Scientist: The target is a 4-oxalocrotonate tautomerase family enzyme from Alphaproteobacteria: MPVAKVYVPEGILTPDQRREIIRGIHDVIVGVEKRPANSPTYVLITEIPAGDWGASGNTYVPPT

The starting minibinder is: SDEEEFSEDIKKRYPAITNIEVELEKSKLSKEILKKLLIFMIDQWLRIKYKGLVALEIEVGGYTIIIPIDLKKNKVKVKLKKN

Colleague: All structures and binding effects here are inferred by computation, not observed.

Scientist: Binder Gln44, in the second helix, grazes target Glu20 and Ile21. Q44Y: keep or toss, binding-wise?

Colleague: Either; predicted binding is about the same. Tyrosine lies against target Gln17, Glu20 and Ile21 and hydrogen-bonds to Glu20, but binder Ile48 loses Gln17, perhaps offsetting the gain. The starting design remains our reference, the best so far.

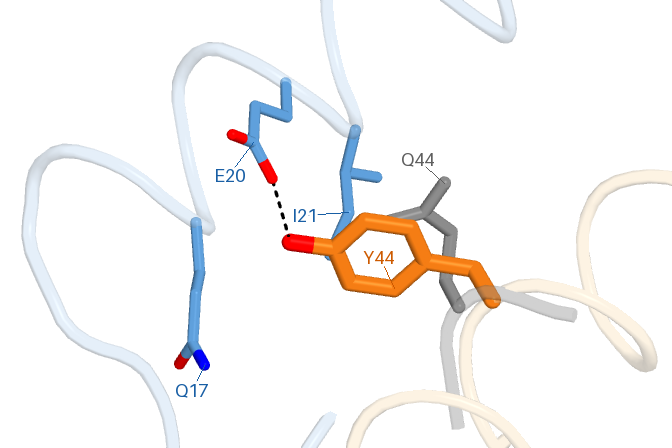
Q44Y beside target Gln17, Glu20 and Ile21, with the old side chain gray, the new one orange and target residues blue. In every panel, a dashed line is a polar contact in that particular model; the description keeps to bonds found in a majority of the models.

Scientist: Binder Phe40 rests against Ile21, Gly24 and Ile25 on the target's helix. Could you help me understand how F40Y affects recognition?

Colleague: Predicted recognition suffers. Tyrosine hydrogen-bonds to the backbone of target Glu20 but loses Ile21, and binder Val60 leaves target Pro2. This nonpolar patch probably accommodates a hydroxyl poorly.

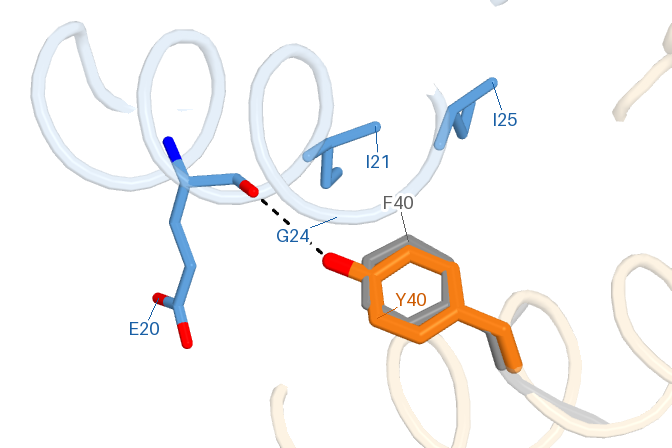
F40Y beside target Glu20, Ile21, Gly24 and Ile25.

Scientist: Binder Ile58, in the second strand, contacts target Ala4. Say we introduce I58D. Gain, loss, or no real change?

Colleague: A large predicted loss, with no reliable bound arrangement. Burying a charge where binder and target strands pair is probably costly.

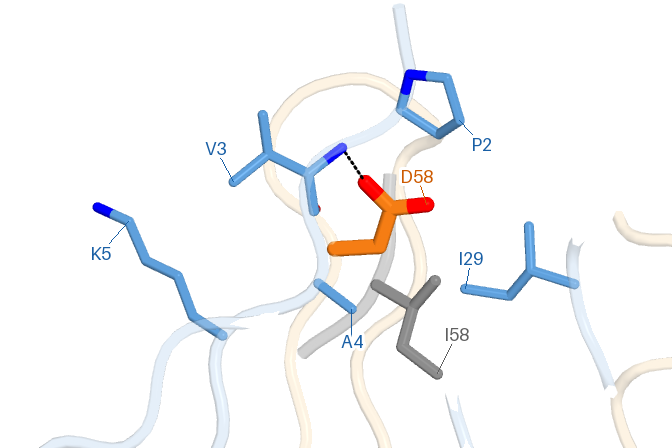
I58D near target Pro2, Val3, Ala4, Lys5 and Ile29.

Scientist: Binder Phe40 covers the target's helix, while loop residue Gly52 brushes target Tyr60 and Pro63. Can you tell me whether F40V/G52F damages the interface?

Colleague: Yes, predicted binding suffers badly, and the binder cannot be placed with confidence. Valine may leave a cavity, or phenylalanine may strain the loop; their effects cannot be separated here.

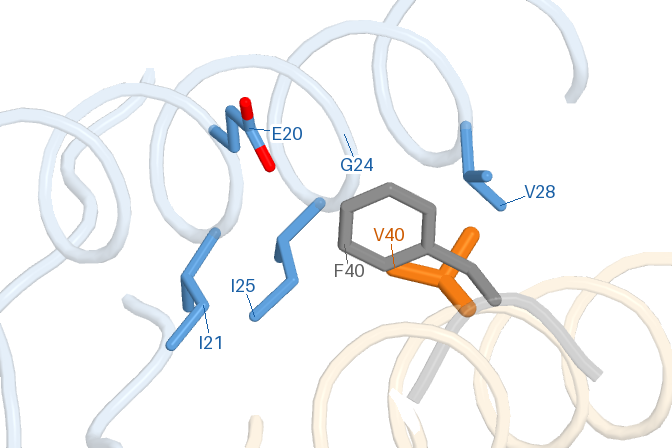
F40V near target Glu20, Ile21, Gly24, Ile25 and Val28.

Scientist: Binder Trp45, in the second helix, touches target Val8 and Ile21. Is the W45F variant a poorer binder than the reference?

Colleague: No, it is predicted to bind better and becomes the reference. Phenylalanine keeps both contacts and adds target Ile12 and Leu13, while binder Gln44 meets target Glu20. The smaller ring seems to fit this hydrophobic pocket more closely.

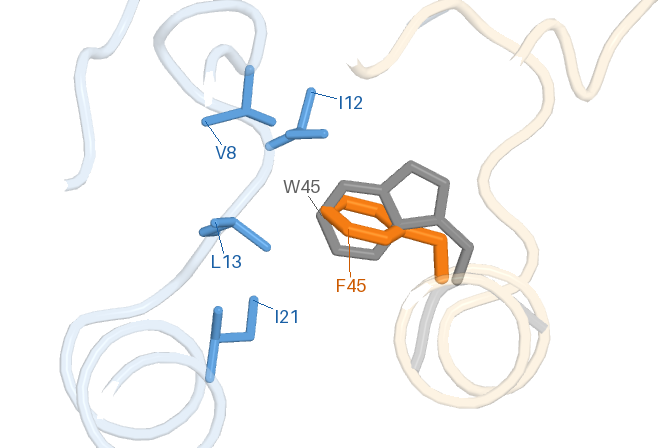
W45F among target Val8, Ile12, Leu13 and Ile21.

Scientist: Binder Ser30, in the same helix, has no lasting target contact. S30A: keep or toss?

Colleague: Keep; predicted binding improves, and S30A joins the reference. Contacts don't explain it: alanine adds none, binder Ile33 and Val60 lose target Glu33, and binder Glu57 loses its hydrogen bond to target Tyr7. Alanine favors helices, so it may steady the fold.

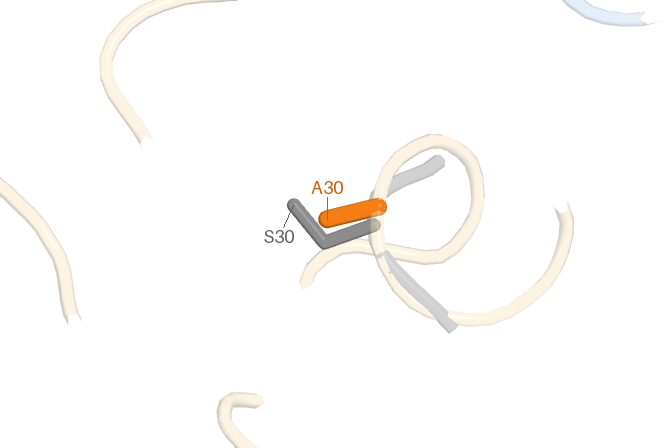
S30A, with no target residue near enough to draw.

Scientist: Binder Tyr50, in the loop, contacts target Pro9, Ile12 and Pro63, and binder Phe40 still covers the target's helix. I wonder what F40S/Y50F does to recognition.

Colleague: Modelled recognition suffers. Serine only skims target Gly24, and Phe50 loses Pro63. Other binder residues gain contacts with target Gln17 and Ile21 but lose Leu13 and Val6. I suspect the missing ring at position 40, though neither mutation is isolated.

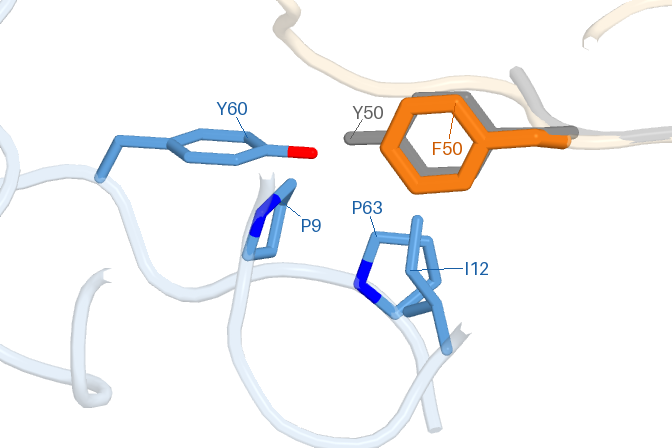
Y50F beside target Pro9, Ile12, Tyr60 and Pro63.

Scientist: Binder Ile48, late in the second helix, sits loosely by target Ile12, Leu13 and Gln17. Say we make I48L. Gain, loss, or no real change?

Colleague: No real change is predicted, so the reference stands. Leucine settles against Gln17, but this similar side chain apparently adds little.

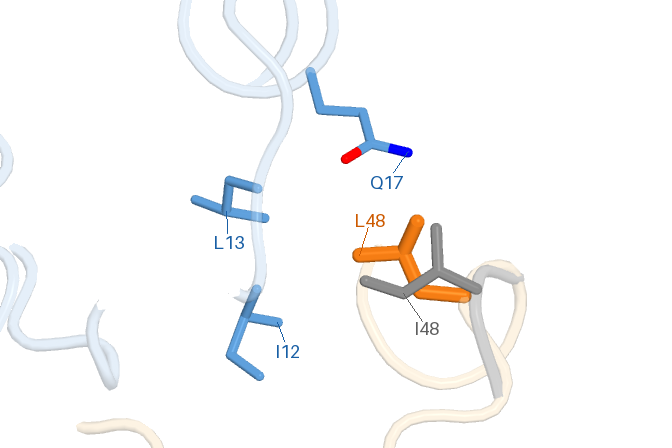
I48L beside target Ile12, Leu13 and Gln17.

Scientist: Binder Ser7, in the first helix, makes no persistent target contact, while binder Ile58 touches target Ala4. Does S7A/I58A damage the interface?

Colleague: No, it is expected to benefit binding, and both mutations enter the reference. Ala58 still touches Ala4; binder Glu57 regains its hydrogen bond to target Tyr7, though binder Leu56 loosens from target Val6. A smaller side chain may ease strand pairing, or Ala7 may stabilize its helix; either could be responsible.

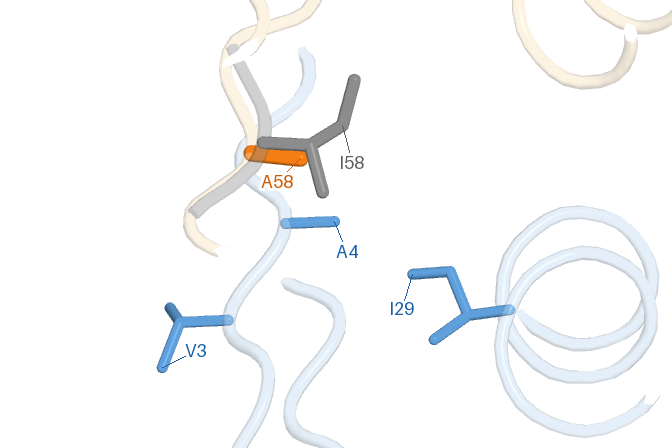
I58A near target Val3, Ala4 and Ile29.

Scientist: Binder Ile33, in the second helix, leans on target Val32. Is the I33L variant a poorer binder than the reference?

Colleague: Yes, it is predicted to be poorer. Leucine adds target Val28 and Ile29, and binder Val60 reaches target Glu33. However, binder Leu29, Lys36 and Leu37 lose target Glu33, Val28 and Ile25, respectively. The altered branching may disturb how the helices meet.

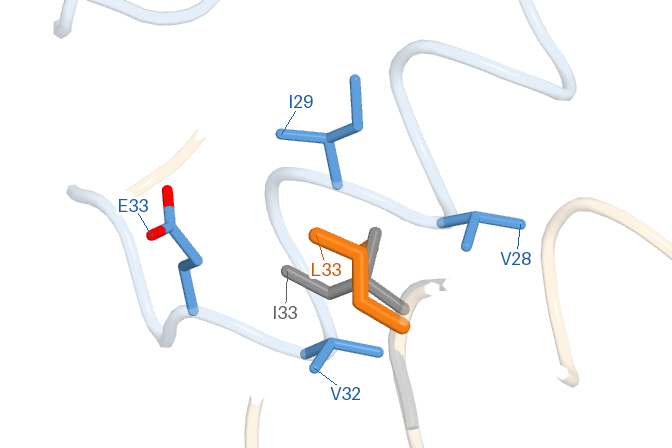
I33L beside target Val28, Ile29, Val32 and Glu33.

Scientist: Binder Lys36 lies across target Val28 and Val32, and binder Gly52 skims target Tyr60 and Pro63. K36W/G52P: keep or toss?

Colleague: Toss; computed binding worsens. Tryptophan retains only Val32. Proline meets target Pro9 and Ile12, and binder Val54 gains target Val8, but binder Tyr50 loses Pro9 and binder Leu53 loses its backbone hydrogen bond to target Tyr60. Proline may reshape the loop, though tryptophan could share the blame.

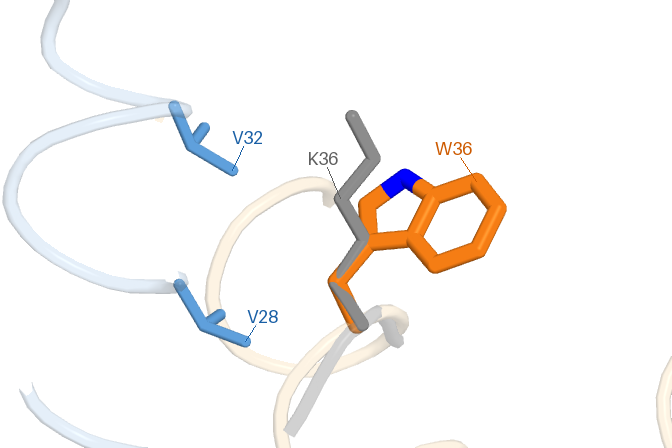
K36W beside target Val28 and Val32.

Scientist: Binder Ala55 touches target Tyr7, and their backbones hydrogen-bond. Could you explain the effect of A55F on recognition?

Colleague: Predicted recognition looks essentially the same, so Ala55 stays. Both interactions persist, although binder Glu57 loses its bond to Tyr7. The backbone probably matters more here than the side chain.

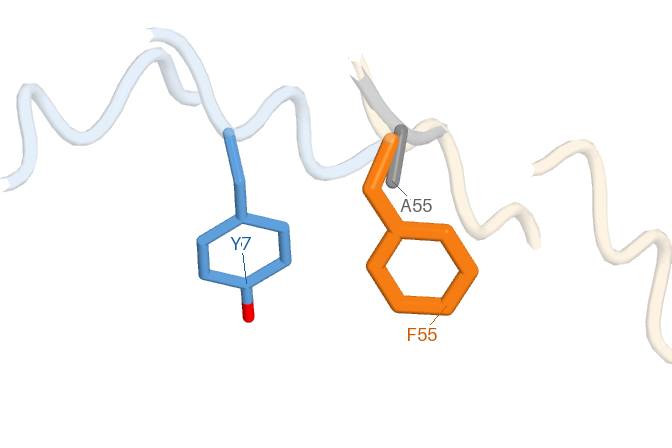
A55F beside target Tyr7.

Scientist: The binder's helical Met41 grazes target Val6 and Ile25, and its strand residue Val60 contacts target Ile29. Say we engineer in M41W/V60R. Gain, loss, or no real change?

Colleague: A large predicted loss. Tryptophan reaches target Val6 and Ile21, while arginine trades Ile29 for target Pro2 and a salt bridge with Glu33. Binder Phe45 gains target Ile12 but loses Leu13 and Ile21. Tryptophan may crowd that pocket, or arginine may suit its site poorly; the pair leaves this unresolved.

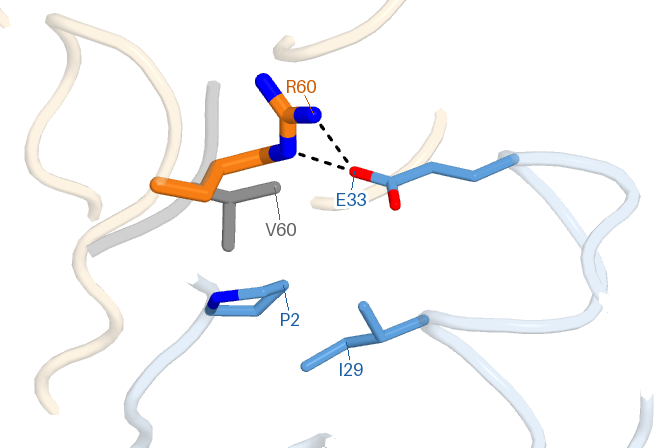
V60R near target Pro2, Ile29 and Glu33.

Scientist: The binder's strand residue Leu56 lightly contacts target Ala4, Lys5, Val6 and Ile25. Would L56V damage the interface?

Colleague: No, binding is expected to hold, and the reference is unchanged. Valine brushes only Lys5 and Val6, while binder Met41 closes on Ile25, possibly compensating.

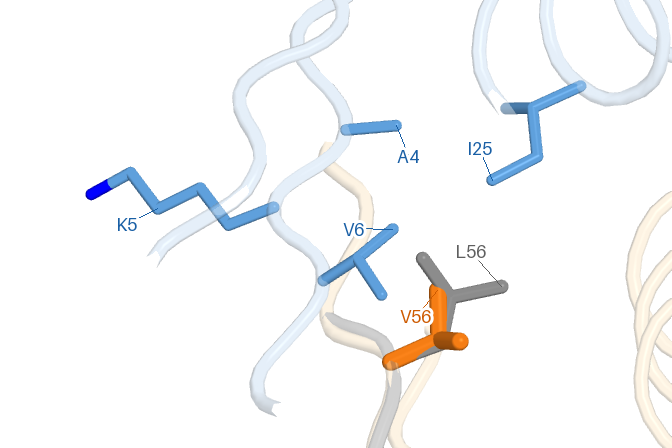
L56V near target Ala4, Lys5, Val6 and Ile25.

Scientist: Binder Tyr50 nestles against target Pro9, Ile12 and Pro63. Is the Y50D variant a poorer binder than the reference?

Colleague: Yes, predicted binding is poorer. Aspartate keeps only a faint contact with Ile12, and the binder's hydrogen bonds from Leu53 to target Tyr60 and from Glu57 to target Tyr7 disappear. A short, charged side chain probably cannot replace a ring on this nonpolar surface.

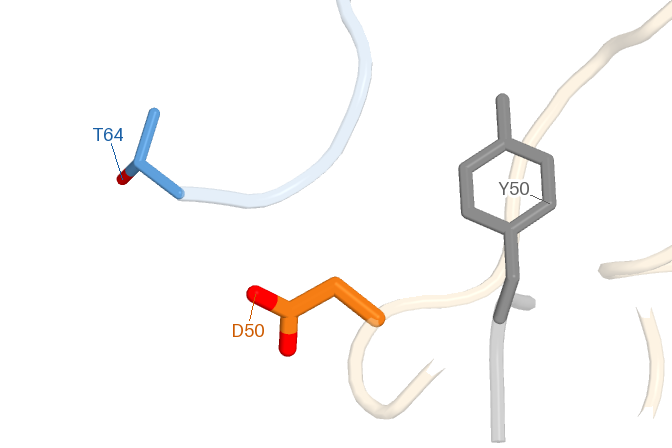
Y50D near target Thr64, with the old binder laid onto the new pose.

Scientist: In the current reference, binder Ile48 still just grazes target Ile12, Leu13 and Gln17. I48L in this setting: keep or toss?

Colleague: Either; predicted binding is unaffected, and Ile48 stays. Leucine again meets Gln17, and binder Phe45 adds Ile12. The position seems to accept either shape.

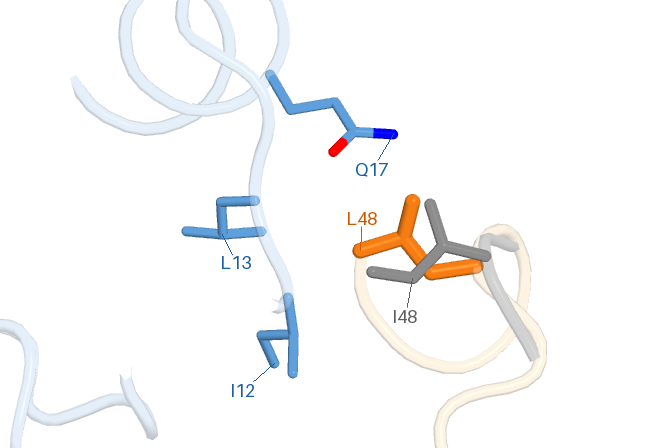
I48L near target Ile12, Leu13 and Gln17.

Scientist: The binder's strand residue Val54 makes glancing contact with target Val6, Tyr7, Val8 and Trp53. I wonder how V54M affects recognition.

Colleague: Modelled recognition is much the same, so Val54 stays. Methionine only brushes Tyr7, Val8 and Trp53, suggesting that its extra length finds no pocket to fill.

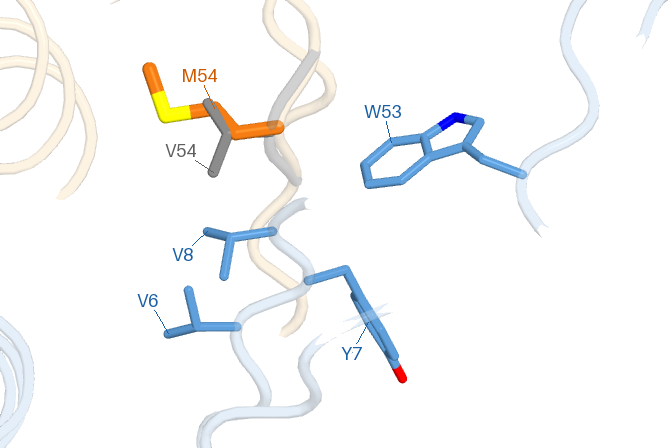
V54M near target Val6, Tyr7, Val8 and Trp53.

Scientist: Which variant is best overall?

Colleague: The one carrying S7A/S30A/W45F/I58A, which has a confidently modelled interface and is predicted to bind far better than the start: SDEEEFAEDIKKRYPAITNIEVELEKSKLAKEILKKLLIFMIDQFLRIKYKGLVALEAEVGGYTIIIPIDLKKNKVKVKLKKN

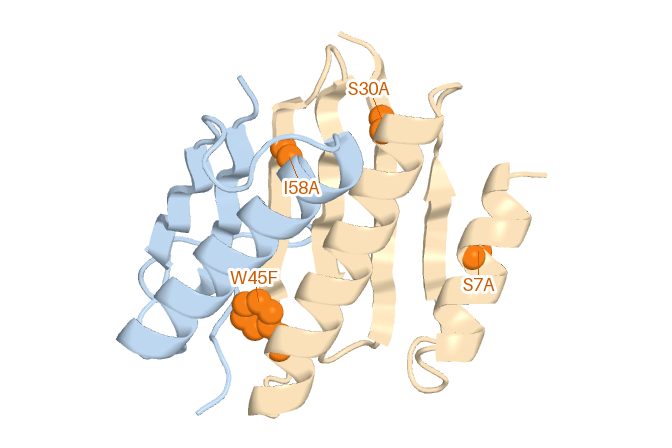
The whole final complex, with the target pale blue, the binder pale orange and the S7A/S30A/W45F/I58A side chains as orange spheres.

Scientist: What does this target want from a binder?

Colleague: The predictions favor a pairing strand beside a largely hydrophobic helix face. Binder Ala55, Glu57 and Glu59 form backbone hydrogen bonds with target Tyr7, Lys5 and Val3. On the helix, binder Phe40 covers target Ile21, Gly24 and Ile25, while binder Phe45 fits target Val8, Leu13 and Ile21. Phenylalanine is favored over tyrosine at 40 and over tryptophan at 45. Binder Ile33 and Leu37 extend that nonpolar face, and binder Arg47 forms a salt bridge with target Glu20. Around the loop, the binder's aromatic Tyr50 covers target Pro9, Ile12 and Pro63, and its Leu53 holds target Trp53 and Tyr60.

The predictions also favor alanine at binder position 30 and, as a pair, at 7 and 58. Positions 44, 48, 54, 55 and 56 tolerate the mutations tried. They disfavor aspartate at 50 or 58, leucine at 33, and the paired mutations that shrink Phe40, replace Gly52, or combine bulk at 41 with charge at 60. Added contacts alone do not ensure better predicted binding, especially when neighboring residues lose theirs.